Scientist: The target is the thiamine biosynthesis protein ThiS from Bacillales: MELRINGQPVTVPDTIVTIDDLIHHFKLNQRMIIVEQNRNILIKENHQKTTVQNGDHIELVQFVGGG

The starting design is an antibody Fv: VH: EVTLKESGPALVKPTQTLTLTCTFSGFSLSTDIVGVGWIRQPPGKALEWLANIEFNDDKSYNPSLKNRLTISKDTSKNQVVLTMTNMDPVDTATYYCARLYEYSYDVWGQGTMVTVSS VL: DIQMTQSPSSLSASVGDRVTITCLASEDVRQILAWYQQKPGKAPKLLIYAASYLQSGVPSRFSGSGSGTDYTLTISSLQPEDFATYYCQQLSSSPWTFGGGTKVEIK

Predicted structure:
């Protein structure tokens, strides 16, 4: 499956089904992150319910509180 | 049930250091992906964000007050502590602590009024 | 720092009216924006997070919308218990600034 992640073309395994799977694939599951799929912000409740489609534009951004 | 409660002095003299404690329950600031922040509100005025500490000990401060603020946590006591140095009458406000969860402060303490006066 | 300009600063409306409150950010906040309700003498209460998601237990007459720099809180049919001050907050970039508030008075 080919995606655009943070503006870059990325190939991920076809075993990736949900946004939650994608988060685990990049080992971001123990971090505060912001997820956008095709310019729509996804709340954590929806990560396990939202499927990843070939060609999706995804932003995985660390939620940063630094001063 | 998630709860937070602020404690500290109601009256502080100018130049003194204010220490506020937020005691919380219903979540873990070591194992849950959450934070605790401090927000103040002068009487009749808008909310002002002060500082935040996350479960991973990442800290952030309002830069207009950065040299005066220190935030820390004691996860064994379910506490977050805010210290504010060189208090002035303009710092008179209600001080709140609140839980950061999913891009917002979703649960707030009742607030504690701090008056700075001679 | 991201400035949050909230308007109007106050309004007066009748029960049943549709009320619209806006927040304008000085730069893109990527929908990382919350709306809070505060009644006199009480702590703020979260209504809307991530610009458009309704917090559990909040009545469905409340809704949030917007993207980029322009965000709106709507109360579709104002109720007497909606007398309060409303604040937006961006959490996109530290410091996580609040708007100046909108006081809603029931006629």
């Amino acid at each position: 499956m080919e995606l655009r992640i943070n503006g870059q073309p990325v190939t991920v395994p076809d075993t990736i089904v949900t946004i939650d799977d994608l988060i685990h694939h990049f080992k971001l599951n123990q971090r505060m992150i912001i997820v956008e799929q095709n310019r729509n912000i996804l709340i954590k409740e929806n990560h396990q319910k939202t499927t990843v489609q070939n060609g999706d534009h995804i932003e995985l951004v660390q939620f940063v509180g630094g001063g | 049930e998630v709860t937070l409660k602020e404690s500290g002095p109601a009256l502080v003299k100018p130049t003194q250091t204010l220490t506020l404690t937020c005691t919380f329950s219903g979540f873990s600031l070591s194992t849950d992906i959450v934070g605790v922040g401090w927000i103040r509100q002068p009487p009749g005025k808008a909310l002002e964000w002060l500082a935040n500490i996350e479960f991973n000990d990442d800290k952030s401060y309002n830069p207009s007050l950065k040299n005066r603020l220190t935030i820390s946590k004691d996860t064994s006591k379910n506490q977050v502590v805010l210290t504010m140095t060189n208090m002035d009458p303009v710092d008179t406000a209600t001080y709140y602590c609140a839980r950061l969860y999913e891009y917002s402060y979703d649960v707030w303490g009742q607030g504690t009024m701090v008056t700075v006066s001679s | 720092d991201i400035q949050m300009t909230q308007s109007p600063s106050s309004l007066s409306a009748s029960v049943g009216d549709r009320v619209t409150i806006t927040c304008l950010a000085s730069e893109d906040v990527r929908q990382i924006l919350a709306w809070y309700q505060q009644k006199p003498g009480k702590a703020p209460k979260l209504l809307i997070y991530a610009a458009s998601y309704l917090q559990s237990g909040v009545p469905s007459r409340f809704s949030g919308s917007g993207s980029g720099t322009d965000y709106t809180l709507t109360i579709s049919s104002l109720q007497p218990e909606d007398f309060a001050t409303y604040y937006c907050q961006q959490l996109s970039s530290s410091p996580w600034t609040f708007g100046g508030g909108t006081k809603v008075e029931i006629k």

How does it sit on ThiS?

Colleague: With each chain numbered sequentially, VH I33, E54 and L100 gather around ThiS M32, while VH L100 and Y103 join VL L91 and W96 around ThiS F63. ThiS I34, I41 and I43 offer more hydrophobic surface, largely to VL, and VH E102 hydrogen-bonds to the ThiS K44 backbone. All structures and outcomes here come from computation, with no laboratory measurement behind them.

Scientist: What does VL Y49F/S92F/S94I do?

Colleague: It outperforms the start in silico and becomes the current lead. In CDR-L3, position 94 trades a hydrogen bond to the ThiS G66 backbone for packing against G67. VL F49 rests on ThiS I43 as the tyrosine does, VL F92 finds no stable partner, and VL L91 loses ThiS F63. The mutations arrive together, so none can take the credit alone.

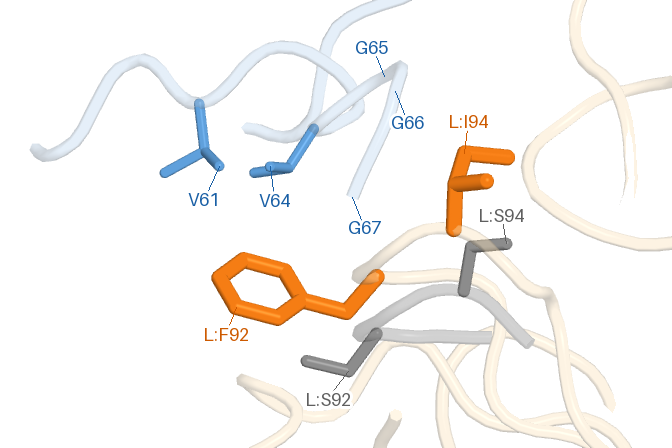
VL S94I and S92F near ThiS V64 to G67, with old side chains gray, new ones orange and target residues blue. Dashes in these pictures mark polar contacts in a single prediction; the text counts only contacts that most of the models share.

Scientist: And VH G35A, in CDR-H1?

Colleague: The modelled interface improves, making this the current lead. Glycine has no lasting contact, whereas alanine reaches ThiS M32, so its methyl group probably fills a small gap. VH F55 also meets that methionine, and VH Y103 shifts its backbone hydrogen bonding from ThiS I33 to V35.

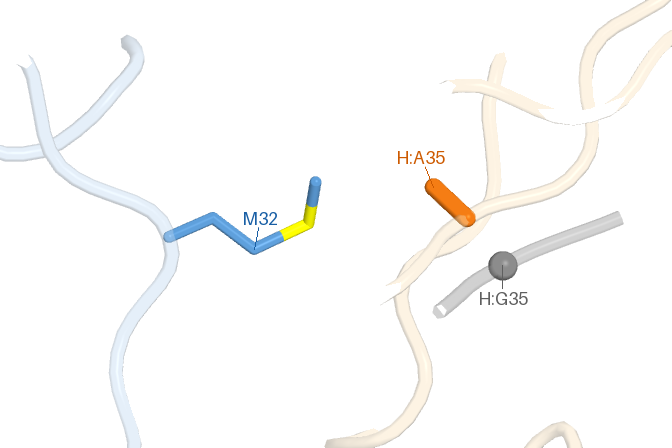
VH G35A beside ThiS M32.

Scientist: How does VH Y101W fare?

Colleague: It underperforms the current lead in silico. Either ring at this CDR-H3 position only grazes ThiS K44. Elsewhere, VH D58 gains a salt bridge to ThiS R31 and VH I33 loses ThiS Q30. These mixed changes don't clearly explain the result.

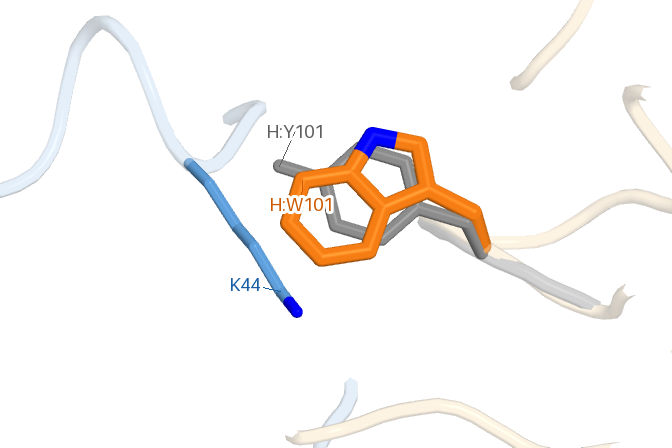
VH Y101W beside ThiS K44.

Scientist: What about VL I94Y?

Colleague: That is a predicted loss. In the current lead the isoleucine lies against ThiS V64, and tyrosine touches both V64 and G65. The ring may fit this loop less comfortably despite its wider reach, but the contacts leave the cause open.

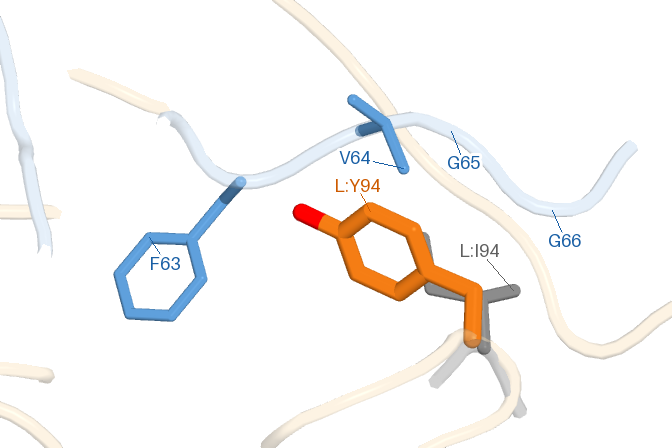
VL I94Y with ThiS F63 to G66.

Scientist: What happens with VH I33V/A35R/F55Y?

Colleague: The modelled interface deteriorates sharply. VH V33 keeps ThiS Q30 and M32, VH R35 adds packing and a backbone hydrogen bond at ThiS F63, and VH Y55 leaves ThiS M32 for the Q30 backbone. Meanwhile VH E54 loses ThiS M32, and VL W96 loses ThiS F63. A long, charged arginine may crowd this hydrophobic area, though the candidate doesn't isolate it.

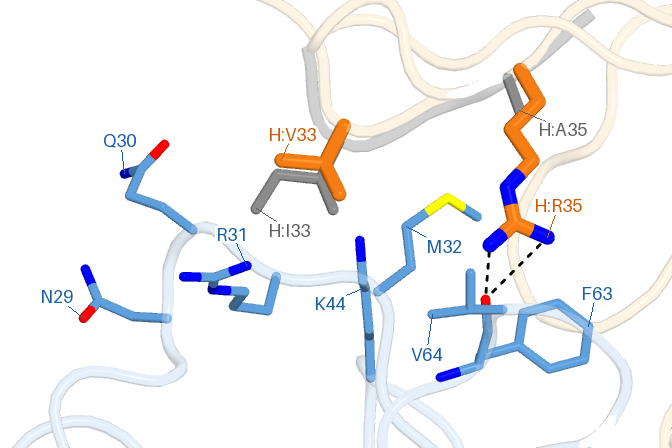
VH I33V and A35R with ThiS Q30, M32 and F63.

Scientist: How does VH Y103I compare?

Colleague: It is predicted to bind more weakly. The CDR-H3 tyrosine lies against ThiS I34, I41 and F63 and hydrogen-bonds to the backbone of V35 and L42. Isoleucine retains only the I34 and F63 contacts, and VL I32 loses ThiS I41 too. The site seems to need tyrosine's reach and polar tip as well as hydrophobic bulk.

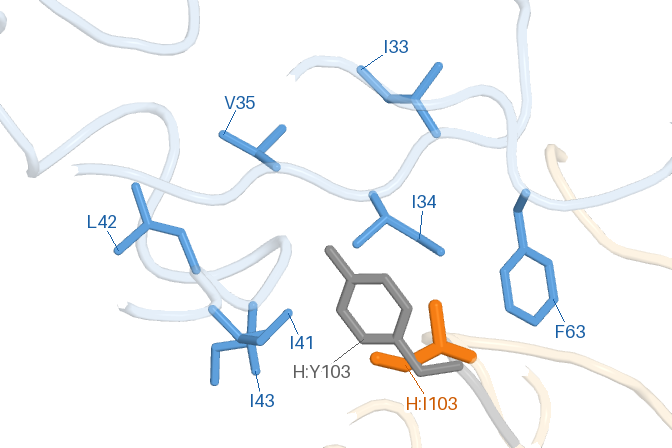
VH Y103I among ThiS I34, V35, I41, L42 and F63.

Scientist: And VH Y101F?

Colleague: The prediction is essentially unchanged, so the current lead stays. Removing the hydroxyl ends a faint contact with ThiS K44, while VL F92 picks up ThiS I34. That hydroxyl appears to contribute little.

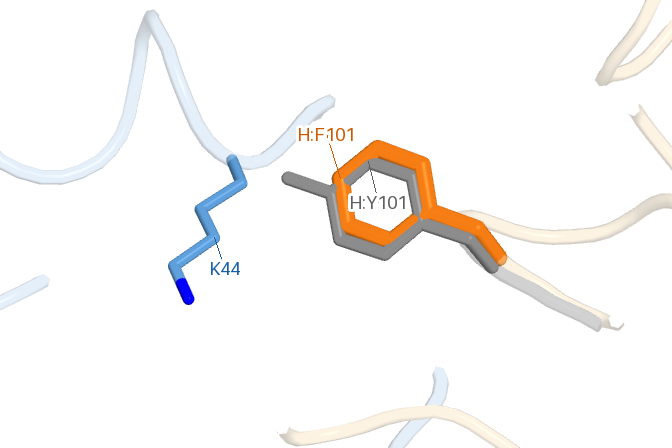
VH Y101F near ThiS K44.

Scientist: What does VH E102M do?

Colleague: It brings a large predicted loss. Methionine still lies against ThiS I43 and K44 but lacks glutamate's hydrogen bond to the K44 backbone. VH A35 also loses ThiS M32, and VH Y103 switches its bond from ThiS V35 back to I33. A carboxylate is a good acceptor for backbone NH groups, so this one may anchor CDR-H3 at the start of the target's helix.

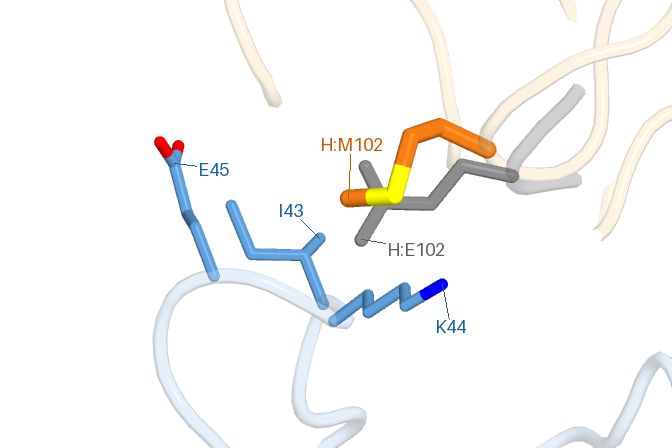
VH E102M with ThiS I43, K44 and E45.

Scientist: What about VH Y101F together with VL R30Q/Y53P?

Colleague: That candidate underperforms by a wide margin in silico. It cannot be placed reliably on ThiS, so its contacts are unknown. In the current lead, VL R30 forms a salt bridge with ThiS E36, and VL Y53 touches ThiS I43 and bonds to the I41 backbone. Glutamine lacks the charge, and proline could distort CDR-L2. Since VH Y101F alone is neutral, suspicion falls on the VL mutations, separately or together.

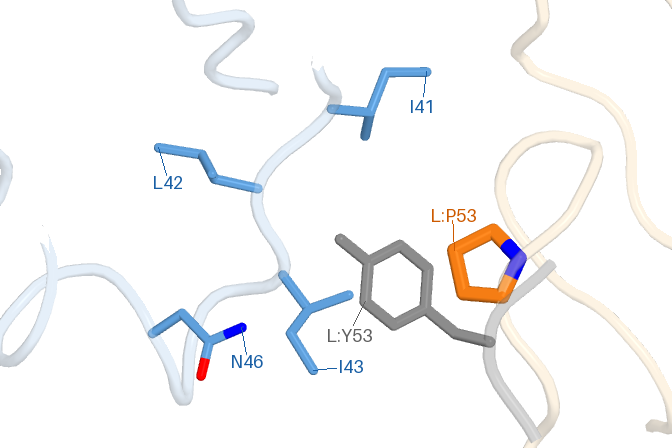
VL Y53P with ThiS I41, L42, I43 and N46.

Scientist: And VL R30L by itself?

Colleague: It is predicted to bind much more weakly. The salt bridge from CDR-L1 to ThiS E36 disappears, and leucine merely brushes E36, I41 and V61. VL I32 also loses ThiS I41. Although the arginine sits near the like-charged ThiS R39, its pairing with E36 apparently outweighs any repulsion.

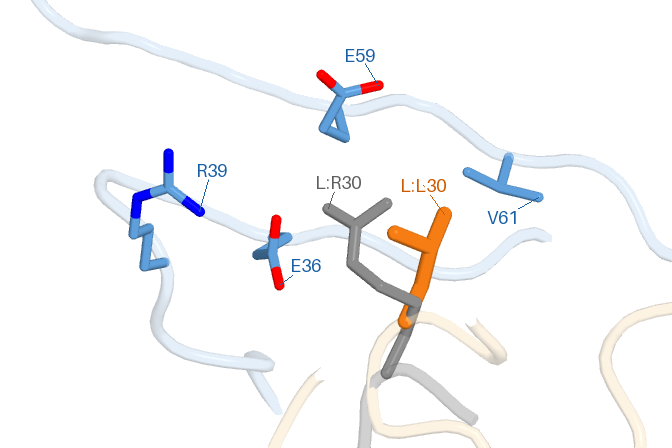
VL R30L with ThiS E36, R39, E59 and V61.

Scientist: How does VH I33N with VL R30H/W96V come out?

Colleague: As a predicted loss. VH N33 keeps ThiS M32, gives up Q30, reaches K44 and bonds to the R31 backbone. VL H30 holds ThiS E36 by a hydrogen bond in place of the salt bridge. VL V96 loses tryptophan's contact with ThiS F63 and only skims V64. The missing charge and the smaller side chain at VL 96 are plausible costs, but their effects can't be separated.

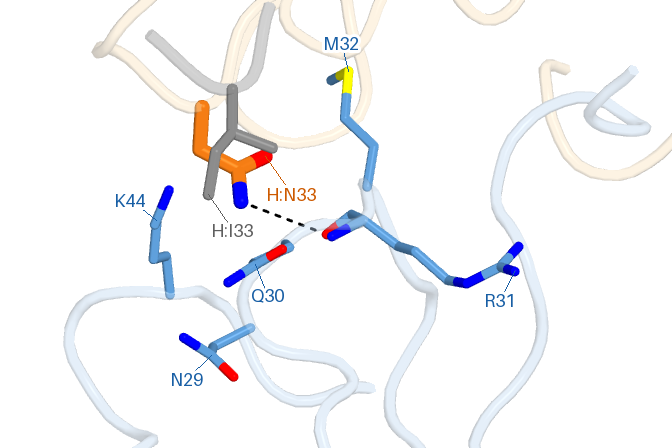
VH I33N with ThiS Q30, R31, M32 and K44.

Scientist: What happens with VH E102D?

Colleague: It is predicted to bind more tightly and becomes the current lead. Aspartate preserves the packing against ThiS I43 and K44 and the bond to the K44 backbone. Around it, VH Y103 gains packing against ThiS L42, VL F92 reaches ThiS I34, and VL Q31 moves its backbone bond from ThiS R39 to I41, replacing that of VL Y53. The shorter side chain may seat the Fv more snugly while keeping the carboxylate that methionine lacks.

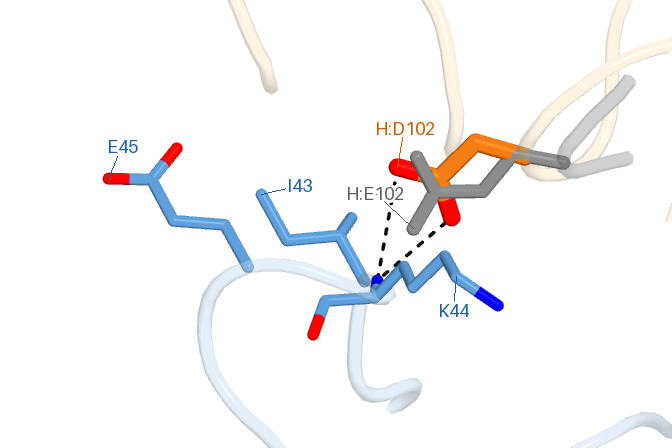
VH E102D with ThiS I43, K44 and E45.

Scientist: What about VH Y103A?

Colleague: The predicted loss is large. Alanine still touches ThiS I34 and F63 but gives up packing against I41 and L42, along with the backbone bonds to V35 and L42. VL I32 and F92 lose contacts as well. As with isoleucine, the likely problem is that nothing replaces the ring and its hydroxyl.

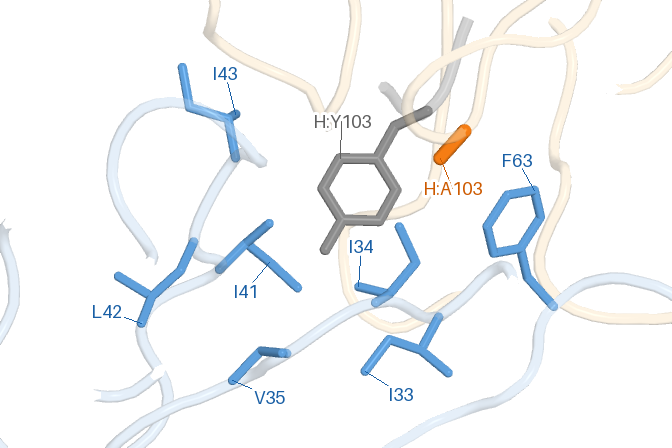
VH Y103A among ThiS I34, V35, I41, L42 and F63.

Scientist: How does VL W96M fare?

Colleague: It comes out about level in silico, and tryptophan stays. Both side chains contact ThiS F63 and V64, suggesting that a sufficiently long hydrophobic residue can do this job without being aromatic.

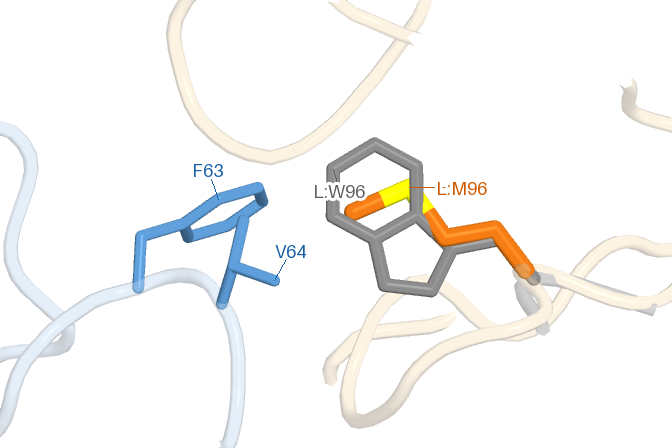
VL W96M beside ThiS F63 and V64.

Scientist: And VL I32P?

Colleague: The modelled interface deteriorates greatly. Isoleucine spans ThiS I34, I41 and F63, whereas proline misses F63. VL Q31 returns to the ThiS R39 backbone, and VL W96 loses ThiS V64. Proline restricts the backbone and has no amide hydrogen, so it may reshape CDR-L1 besides shortening the reach.

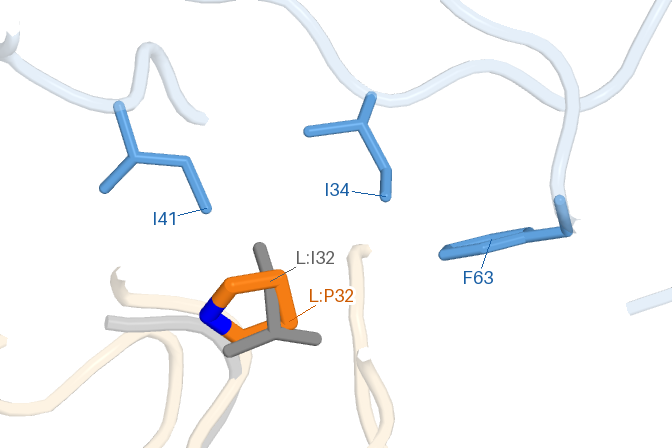
VL I32P with ThiS I34, I41 and F63.

Scientist: What does VH F55Q do?

Colleague: Predicted binding is about the same, so the mutation isn't carried forward. This CDR-H2 residue exchanges packing against ThiS M32 for a hydrogen bond to the Q30 backbone, and VH I33 gains ThiS R31. The exchange seems roughly even.

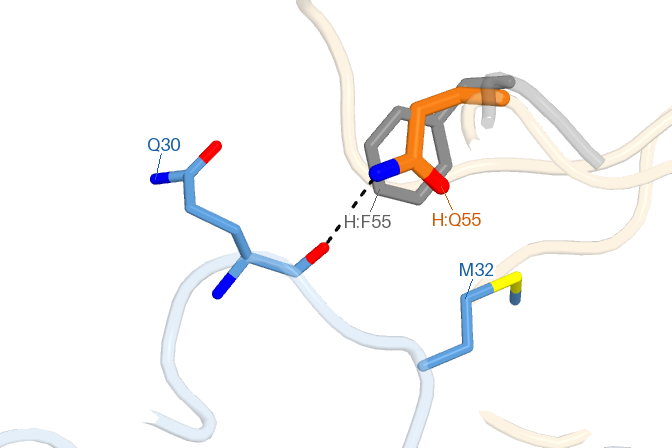
VH F55Q with ThiS Q30 and M32.

Scientist: Which candidate ranks highest overall?

Colleague: The one carrying VH G35A/E102D and VL Y49F/S92F/S94I. It far outperforms the start in silico, and its interface is modelled with confidence. Its sequence is: VH: EVTLKESGPALVKPTQTLTLTCTFSGFSLSTDIVAVGWIRQPPGKALEWLANIEFNDDKSYNPSLKNRLTISKDTSKNQVVLTMTNMDPVDTATYYCARLYDYSYDVWGQGTMVTVSS VL: DIQMTQSPSSLSASVGDRVTITCLASEDVRQILAWYQQKPGKAPKLLIFAASYLQSGVPSRFSGSGSGTDYTLTISSLQPEDFATYYCQQLFSIPWTFGGGTKVEIK

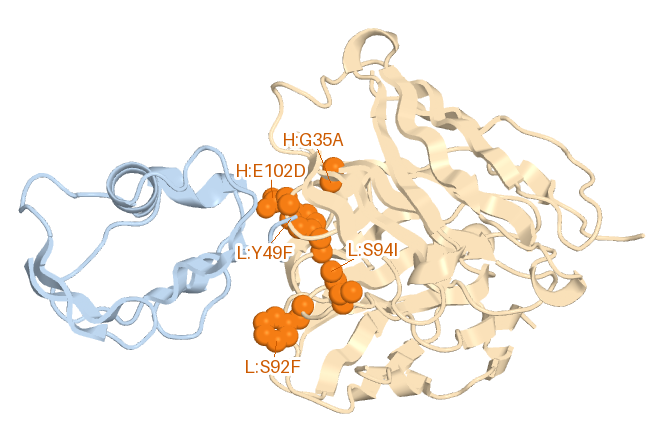
The whole final complex, with ThiS pale blue, the Fv pale orange and side chains that differ from the start as orange spheres.

Scientist: So what does ThiS want from a binder?

Colleague: The predictions favor hydrophobic cover over ThiS M32, I34, I41, I43 and F63, secured by well-placed polar groups. Those are a tyrosine at VH 103 reaching the ThiS V35 and L42 backbone, a carboxylate at VH 102, preferably aspartate, for the ThiS K44 backbone, and an arginine at VL 30 opposite ThiS E36. For packing, they favor alanine over glycine at VH 35, isoleucine at VL 32, and isoleucine over tyrosine at VL 94. There is room for phenylalanine at VH 101, glutamine at VH 55 or methionine at VL 96.

They argue against replacing the polar anchors with purely hydrophobic side chains, and against proline at VL 32 or tryptophan at VH 101. Arginine at VH 35 and proline at VL 53 are also suspect, although each appears only alongside other mutations.